Editing an antibody against a Bacillus DUF1292 protein

The site on this DUF1292 domain-containing protein from an unclassified Bacillus posed a mixed chemical problem. Its strands exposed aromatic and aliphatic side chains, while the neighbouring stretch of helix and loop was crowded with acids. An antibody Fv had to cover the greasy surface while accommodating the charges beside it. All structures and binding effects described here were computed, not measured.

Target: MKTKVFFHTRDKANSNWTNAILTFYQLPSVGEFVFHGSETHRVESVIQIPEEEDSEYIAEVFAVRVPDSDVYEEMDYQYRVKKE

Starting Fv: VH: EVQLQESGPSLVKPSQTLSLTCSVTGDSVTSASWSWIRKFPGNKLEYMGYINTAEITVYHPSLKSRISITRDTSKNQYYLQLNSVTTEDTATYYCARRHKGYWGQGTSVTVSS VL: DIVLTQSPATLSVTPGDSVSLSCRASQSVWNYLHWYQQKSHESPRLLIKYASKSVSGIPSRFSGSGSGTDFTLSINSVETEDFGMYFCQQLYQIPFTFGGGTKLEIK

In silico complex, binder last:
Amino acid sequence: MKTKVFFHTRDKANSNWTNAILTFYQLPSVGEFVFHGSETHRVESVIQIPEEEDSEYIAEVFAVRVPDSDVYEEMDYQYRVKKE
Amino acid sequence: EVQLQESGPSLVKPSQTLSLTCSVTGDSVTSASWSWIRKFPGNKLEYMGYINTAEITVYHPSLKSRISITRDTSKNQYYLQLNSVTTEDTATYYCARRHKGYWGQGTSVTVSS
Amino acid sequence: DIVLTQSPATLSVTPGDSVSLSCRASQSVWNYLHWYQQKSHESPRLLIKYASKSVSGIPSRFSGSGSGTDFTLSINSVETEDFGMYFCQQLYQIPFTFGGGTKLEIK
Repeated sequence: MKTKVFFHTRDKANSNWTNAILTFYQLPSVGEFVFHGSETHRVESVIQIPEEEDSEYIAEVFAVRVPDSDVYEEMDYQYRVKKE
Repeated sequence: EVQLQESGPSLVKPSQTLSLTCSVTGDSVTSASWSWIRKFPGNKLEYMGYINTAEITVYHPSLKSRISITRDTSKNQYYLQLNSVTTEDTATYYCARRHKGYWGQGTSVTVSS
Repeated sequence: DIVLTQSPATLSVTPGDSVSLSCRASQSVWNYLHWYQQKSHESPRLLIKYASKSVSGIPSRFSGSGSGTDFTLSINSVETEDFGMYFCQQLYQIPFTFGGGTKLEIK
């Protein structure tokens, strides 16, 4: 069964969230990349909504647009743990 | 039973900050999402924004620069702060439990010199 | 912003009549539309969620239909307690906008 998500995106921390109702085969996880609106976004948080709230979507997902280079960095596991 | 009650000043001067409190009973403020909605003179409703269980806030884009919604777990309350008010902010303000039909009774706020 | 247009602005009826209230969205909101009732000096009361789903504690004479851009709230056999304002709200896209309302009044 497909899952409906209230999906929020923004380009940077101070910008407004924009949103869309998206359907996934399974709920995205924090740190995963989601393609939407011709852009790649990295999931920062997933807020599940319990069934008793009577919501048609089961979660809110908040993601930030990232350049393709961040996707390549994630594919390299050691690079992912590189220090700040 | 879930009950919500708004409180705060009924009169605020232009350019000041409007601060309202929603006191929640019968539910924990940390276990749900909570909204602020206002009704202008002439029966126009506006959804101002919400705070979710992880304290992430989502605001009406036109209010983003001057709105803040916060919560206090120890008092079981959540708050609206609206900066730099004008007479156009005169309205009845409601707190509400998001996704459910629980609204407070509303509090009337006039912005006037 | 998604504009919701409610019609008629005022609907005058006799108790016992059946009525329909219209809400039209400027773009598709799928089924992400709620209906509210607000009587004088009261807070809004949720009547119908997601276009057609019933709400606990709401009389069965209230029902909703539609999807996409055209939505209807139906009241079968209006009672005297039903007079007041009715609003639709879309929850598809922020900002979650409301319609301008329909006033249901006694003829």

Numbering is sequential along each chain. Antibody residues are labelled heavy or light, and unlabelled residues belong to the target. Each trial was compared with the working design, the best found up to that point.

At the start, heavy CDR-H2 and light CDR-L3 lay against the target's strands, around Phe6, His8 and Phe62. Heavy CDR-H3 and light CDR-L2 met the acidic stretch from Glu52 to Glu60.

Trial 1, light Y32V, ranked far worse and gave no reliable pose. Light Tyr32, in CDR-L1, had packed against Ile21, Glu56 and Tyr57, linking a strand to the acidic loop. Valine was probably too short to span that gap.

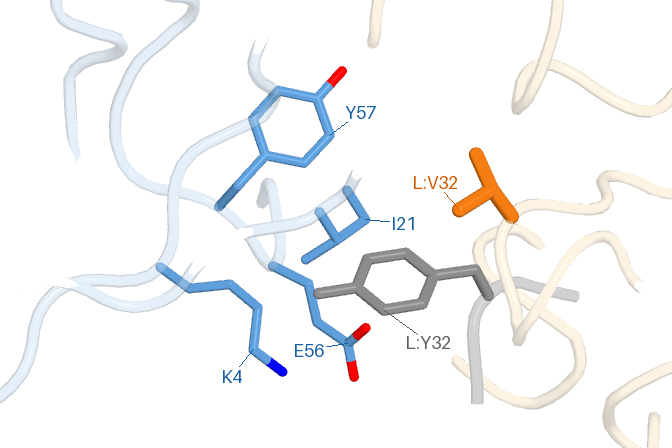
Light Y32V near Ile21, Glu56 and Tyr57, with the old side chain gray, the new one orange and target residues blue. These views use one predicted model apiece and draw its polar contacts as dashes; a bond that most other predictions lack is treated as absent in the text.

In trial 2, heavy K100E was predicted to be strongly deleterious, leaving the binding mode uncertain. Heavy Lys100, in CDR-H3, had hydrogen-bonded to the Glu52 backbone and rested on Glu53. Glutamate could not donate that bond and was presumably repelled by the surrounding acids.

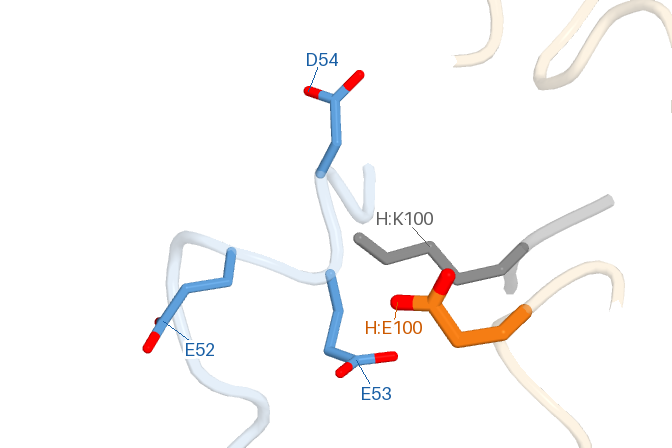
Heavy K100E beside Glu52, Glu53 and Asp54.

Trial 3 combined light Y92N and F96Y in CDR-L3 and ranked far worse, with no dependable pose. Light Tyr92 had covered Ile21 and bonded to Asn19 through its backbone, while light Phe96 had packed on Phe6. Either losing a ring or adding a hydroxyl at a nonpolar contact could have been responsible.

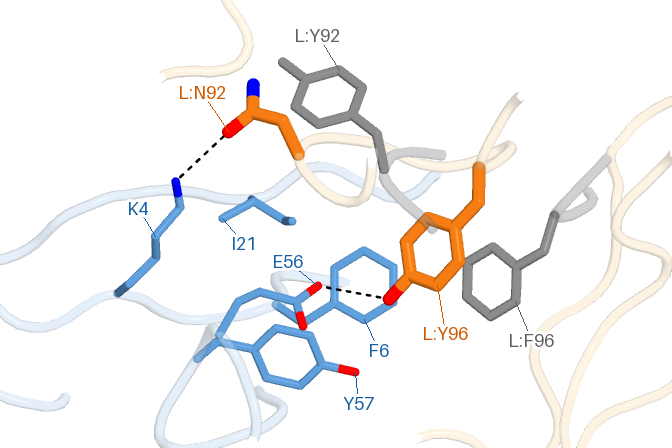
Light Y92N and F96Y with Phe6, Ile21 and Tyr57.

Heavy V58P, in trial 4, was predicted to be neutral and was not kept. In this CDR-H2 position, proline packed against His8 and Phe62 just as valine had, suggesting that either compact nonpolar side chain sufficed.

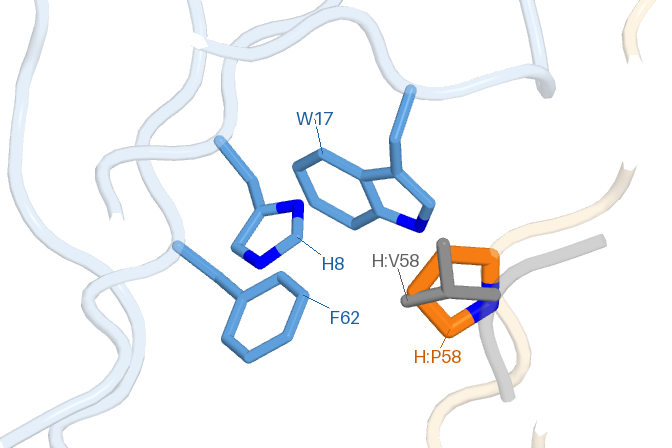
Heavy V58P with His8, Trp17 and Phe62.

Trial 5 paired heavy I56W with heavy R97S and ranked worse. In CDR-H2, the tryptophan kept isoleucine's contacts with Ile47 and Phe62, reached Trp17 and Glu44, and hydrogen-bonded to Ser45. In CDR-H3, however, serine gave up arginine's salt bridge to Glu53. Heavy Val58 also lost His8, heavy Lys100 its bond to Glu52, and light Tyr32 its packing on Tyr57. The local gains apparently did not cover these losses, though neither edit was tested alone.

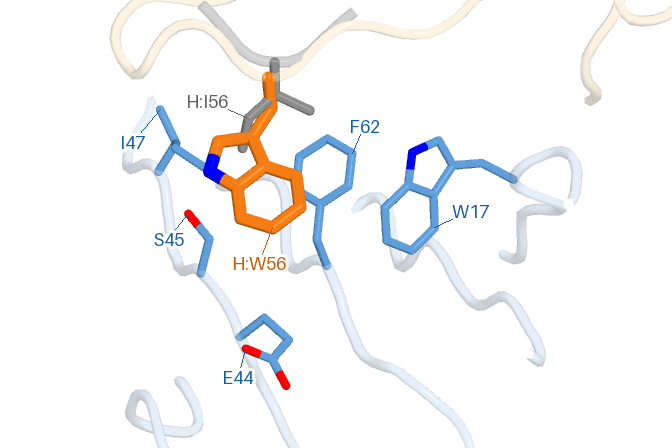
Heavy I56W among Trp17, Glu44, Ser45, Ile47 and Phe62.

With light Y32P, trial 6 ranked far worse and could not be placed confidently on the target. Like valine, proline lacked the reach of the tyrosine that had touched Ile21, Glu56 and Tyr57, and it may also have strained the loop.

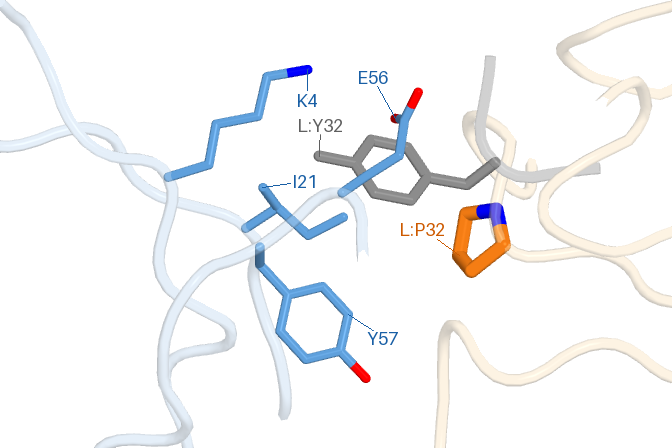
Light Y32P near Ile21, Glu56 and Tyr57.

Heavy I56L and light F96H, together in trial 7, were predicted to be strongly deleterious, and no clear pose emerged. Leucine changed the branching against Ile47 and Phe62, while histidine offered Phe6 a smaller, more polar ring. Both variants that altered light Phe96 had fared badly, but each carried another edit.

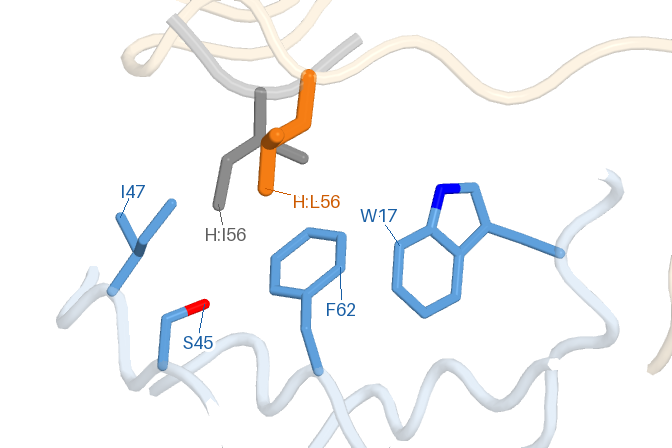
Heavy I56L with Trp17, Ser45, Ile47 and Phe62.

Trial 8, light K53S, ranked about the same and was set aside. The CDR-L2 salt bridge to Glu56 disappeared, as did light Tyr32's packing on Tyr57, but heavy Lys100 gained a bridge to Asp54. One ion pair may have compensated for the other.

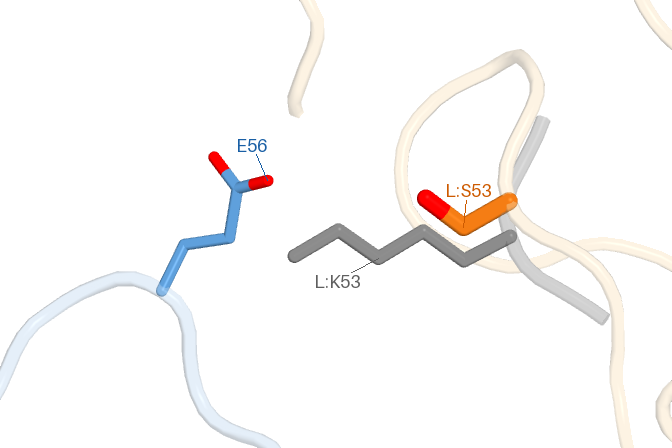
Light K53S beside Glu56.

In trial 9, heavy H99R with light I94A ranked far worse, without a trustworthy pose. Heavy His99, in CDR-H3, had packed against Glu53, Ser55 and Tyr57. Light Ile94, in CDR-L3, had covered Phe6 and Asn19 and bonded to the latter through its backbone. Arginine suited the local charge but may have fitted poorly, and alanine removed most of a hydrophobic side chain.

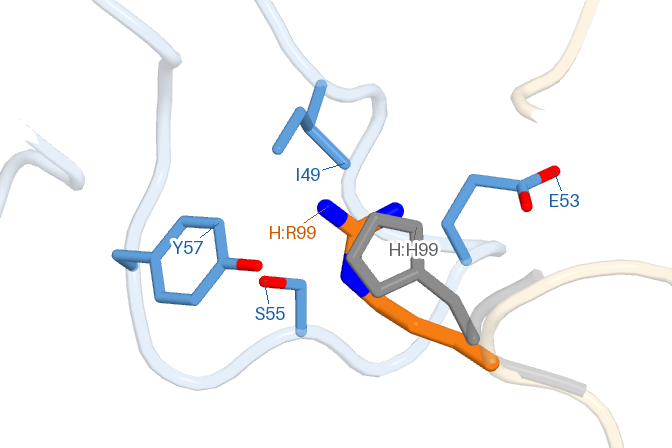
Heavy H99R, laid onto the earlier design's pose, with Ile49, Glu53, Ser55 and Tyr57.

Light Y50R was predicted to be deleterious in trial 10. The CDR-L2 tyrosine had lain against Ser55 and Glu56 and hydrogen-bonded to the Glu56 backbone. Arginine still touched Glu56 but turned to Asp54, forming a salt bridge and a bond to its backbone, while light Lys53 lost its bridge to Glu56. The ring's fit along the loop seemed to be worth more than the new ion pair.

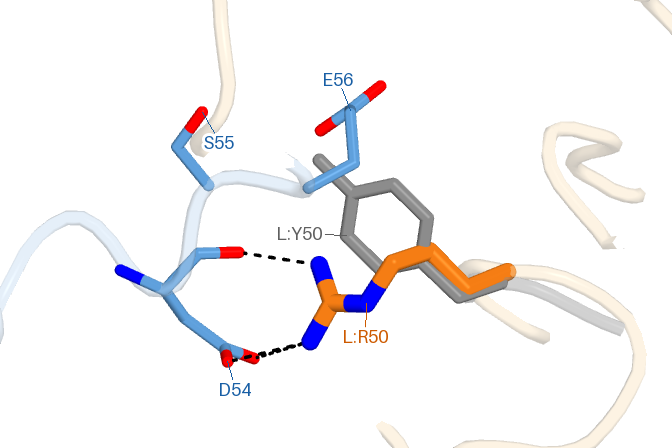
Light Y50R with Asp54, Ser55 and Glu56.

Trial 11, heavy H99Y, ranked better and became the working design. Tyrosine preserved histidine's packing on Glu53, Ser55 and Tyr57, extended to Ile49 and hydrogen-bonded to Tyr57. The longer aromatic side chain probably filled this recess more completely while finding a partner for its polar tip.

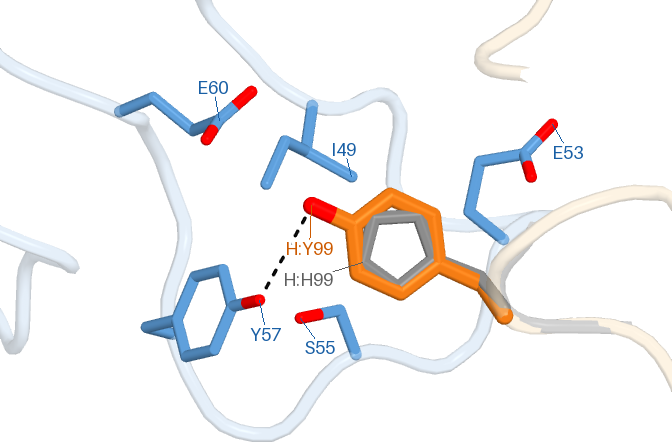
Heavy H99Y among Ile49, Glu53, Ser55, Tyr57 and Glu60.

Trial 12 brought together heavy Y99M and light I94A and ranked far worse, with its pose in doubt. Methionine lacked the ring that had reached Ile49 and the hydroxyl available to Tyr57, and alanine again trimmed the cover over Phe6. Light I94A was shared with trial 9, making it a suspect without isolating it.

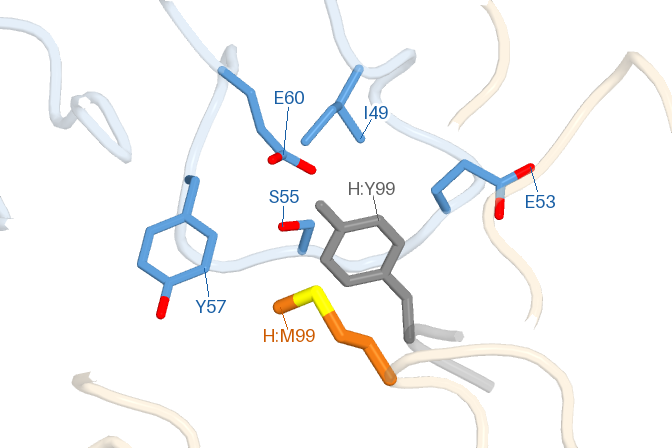
Heavy Y99M with Ile49, Glu53, Ser55, Tyr57 and Glu60.

Heavy R97S with light Y92F, in trial 13, was predicted to be deleterious. Phenylalanine kept the Ile21 packing and the backbone bond to Asn19, and light Trp30 also reached Ile21. Serine again forfeited the bridge to Glu53. Heavy Lys100 took over that acid but lost its bond to Glu52, and heavy Asp27 ended up near the like-charged Glu53. As in trial 5, these changes pointed toward the missing arginine, though only by inference.

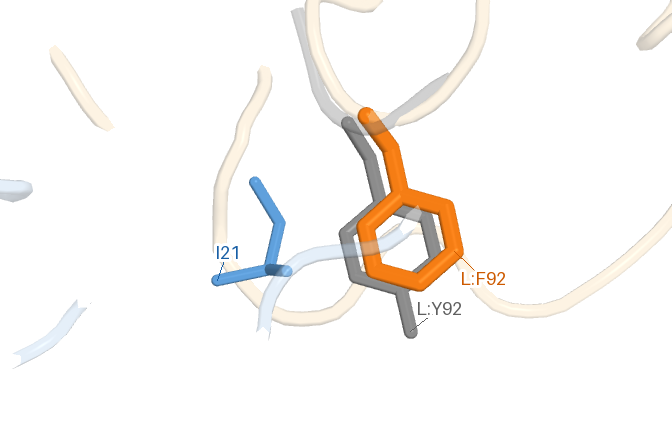
Light Y92F beside Ile21.

Light Y32N ranked far worse in trial 14 and yielded no convincing pose. A small polar side chain served no better than valine or proline, suggesting that Ile21, Glu56 and Tyr57 needed the breadth of the aromatic ring.

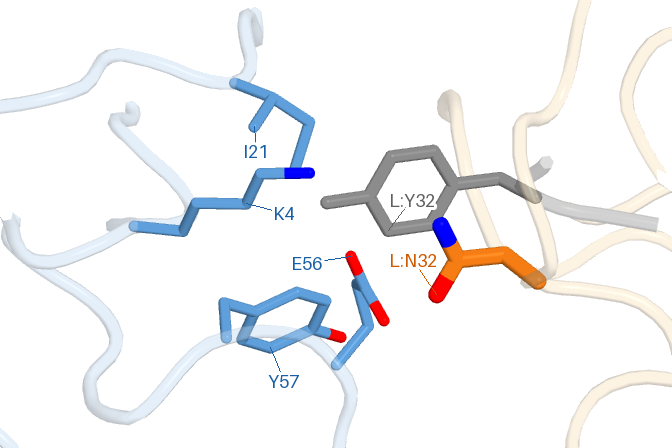
Light Y32N near Ile21, Glu56 and Tyr57.

For trial 15, heavy N52K and R98N were predicted to be strongly deleterious, and the binding mode was unresolved. Heavy Asn52, in CDR-H2, had hydrogen-bonded to Glu60, while heavy Arg98, in CDR-H3, had formed a salt bridge with it and a hydrogen bond with Tyr57. Swapping the positive charge between loops conserved the net charge but probably disrupted the geometry around Glu60.

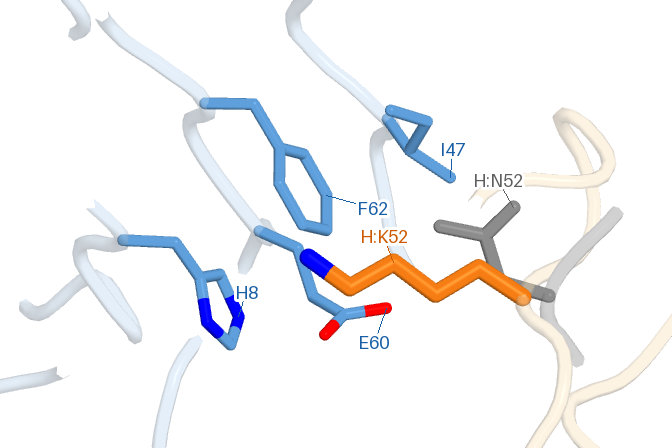
Heavy N52K, laid onto the earlier design's pose, with His8, Ile47, Glu60 and Phe62.

Trial 16, light L91R, ranked far worse. Neither side chain at this CDR-L3 position made steady contact with the target. Yet heavy Asn52 lost its bond to Glu60, heavy Tyr99 its packing on Tyr57, and light Tyr32 its contact with Glu56, while heavy Lys64 came near the like-charged Arg10. The long, charged side chain may have disturbed the packing that supported the binding loops.

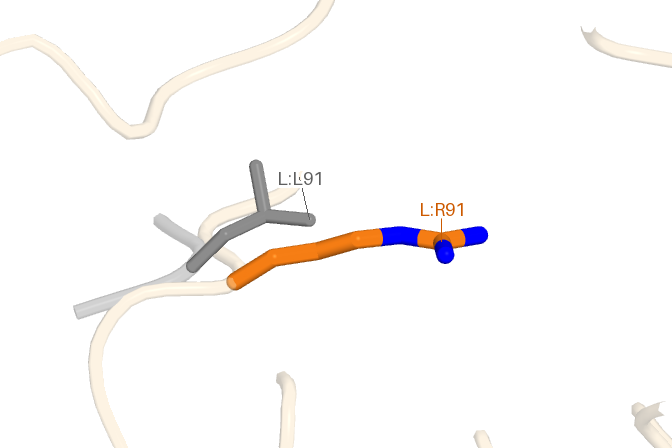
Light L91R, with no target residue close enough to be drawn.

Heavy I56M and Y99K together ranked far worse in trial 17, leaving no credible pose. Methionine replaced a branched hydrophobic side chain with a flexible one, and lysine removed the ring lying against Ile49 and Tyr57. Nearby acids evidently did not guarantee a good home for a cation, although the two edits could not be separated.

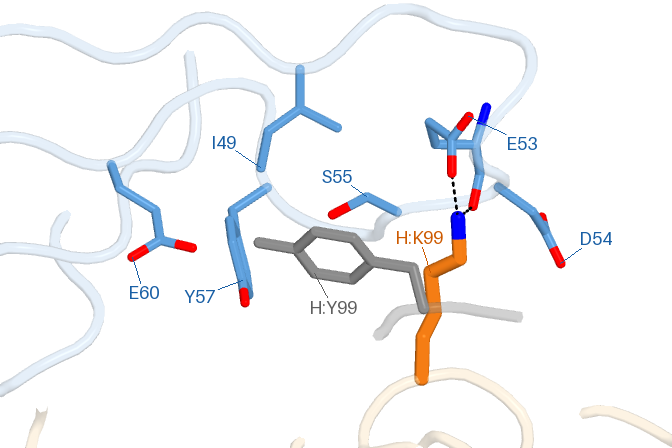
Heavy Y99K with Ile49, Glu53, Asp54, Ser55, Tyr57 and Glu60.

In trial 18, light K49N with light Q93L was predicted to be beneficial, and both were carried forward. At framework position 49, a salt bridge to Asp54 gave way to a glancing contact. In CDR-L3, leucine only grazed Asn19, as glutamine had. The contacts did not explain the gain, and neither edit could be credited alone.

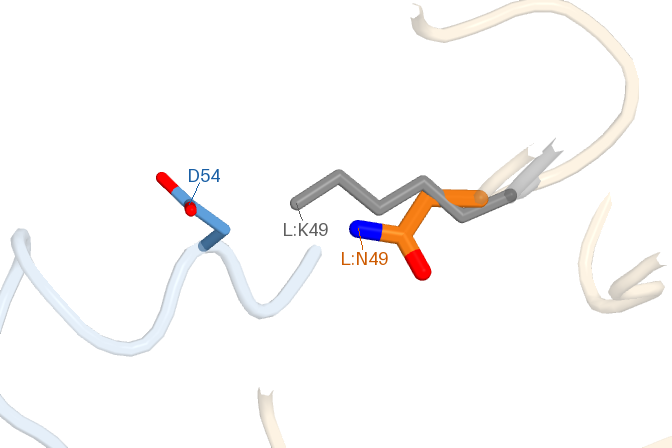
Light K49N beside Asp54.

The best design overall carried heavy H99Y, light K49N and light Q93L. It ranked far better than the start and had a confidently predicted interface.

Final Fv: VH: EVQLQESGPSLVKPSQTLSLTCSVTGDSVTSASWSWIRKFPGNKLEYMGYINTAEITVYHPSLKSRISITRDTSKNQYYLQLNSVTTEDTATYYCARRYKGYWGQGTSVTVSS VL: DIVLTQSPATLSVTPGDSVSLSCRASQSVWNYLHWYQQKSHESPRLLINYASKSVSGIPSRFSGSGSGTDFTLSINSVETEDFGMYFCQQLYLIPFTFGGGTKLEIK

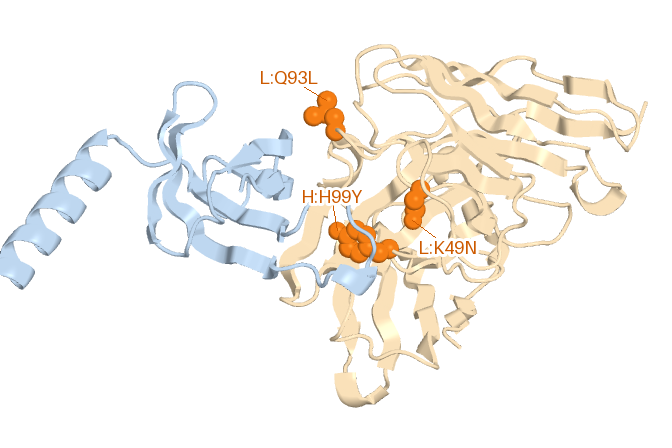
The final complex, with the target pale blue, the antibody pale orange and the side chains changed from the start as orange spheres.

The predictions favored aromatic side chains along the acidic loop, with tyrosine at light 32, light 50 and heavy 99. Over the strands, the best design kept hydrophobic cover from light Tyr92, Ile94 and Phe96 and heavy Ile56, though these were only changed in pairs of edits. Heavy 58 accepted valine or proline. Positive charge appeared most useful in CDR-H3, with heavy Arg97 and Lys100 at Glu53 and Glu52, and heavy Arg98 joining heavy Tyr50 and Asn52 around Glu60. The salt bridges from light 49 and 53 each appeared dispensable. The predictions argued against shrinking light Tyr32, placing an acid at heavy 100, putting arginine at light 91, or trading a well-seated ring for a cation merely because the target was acidic.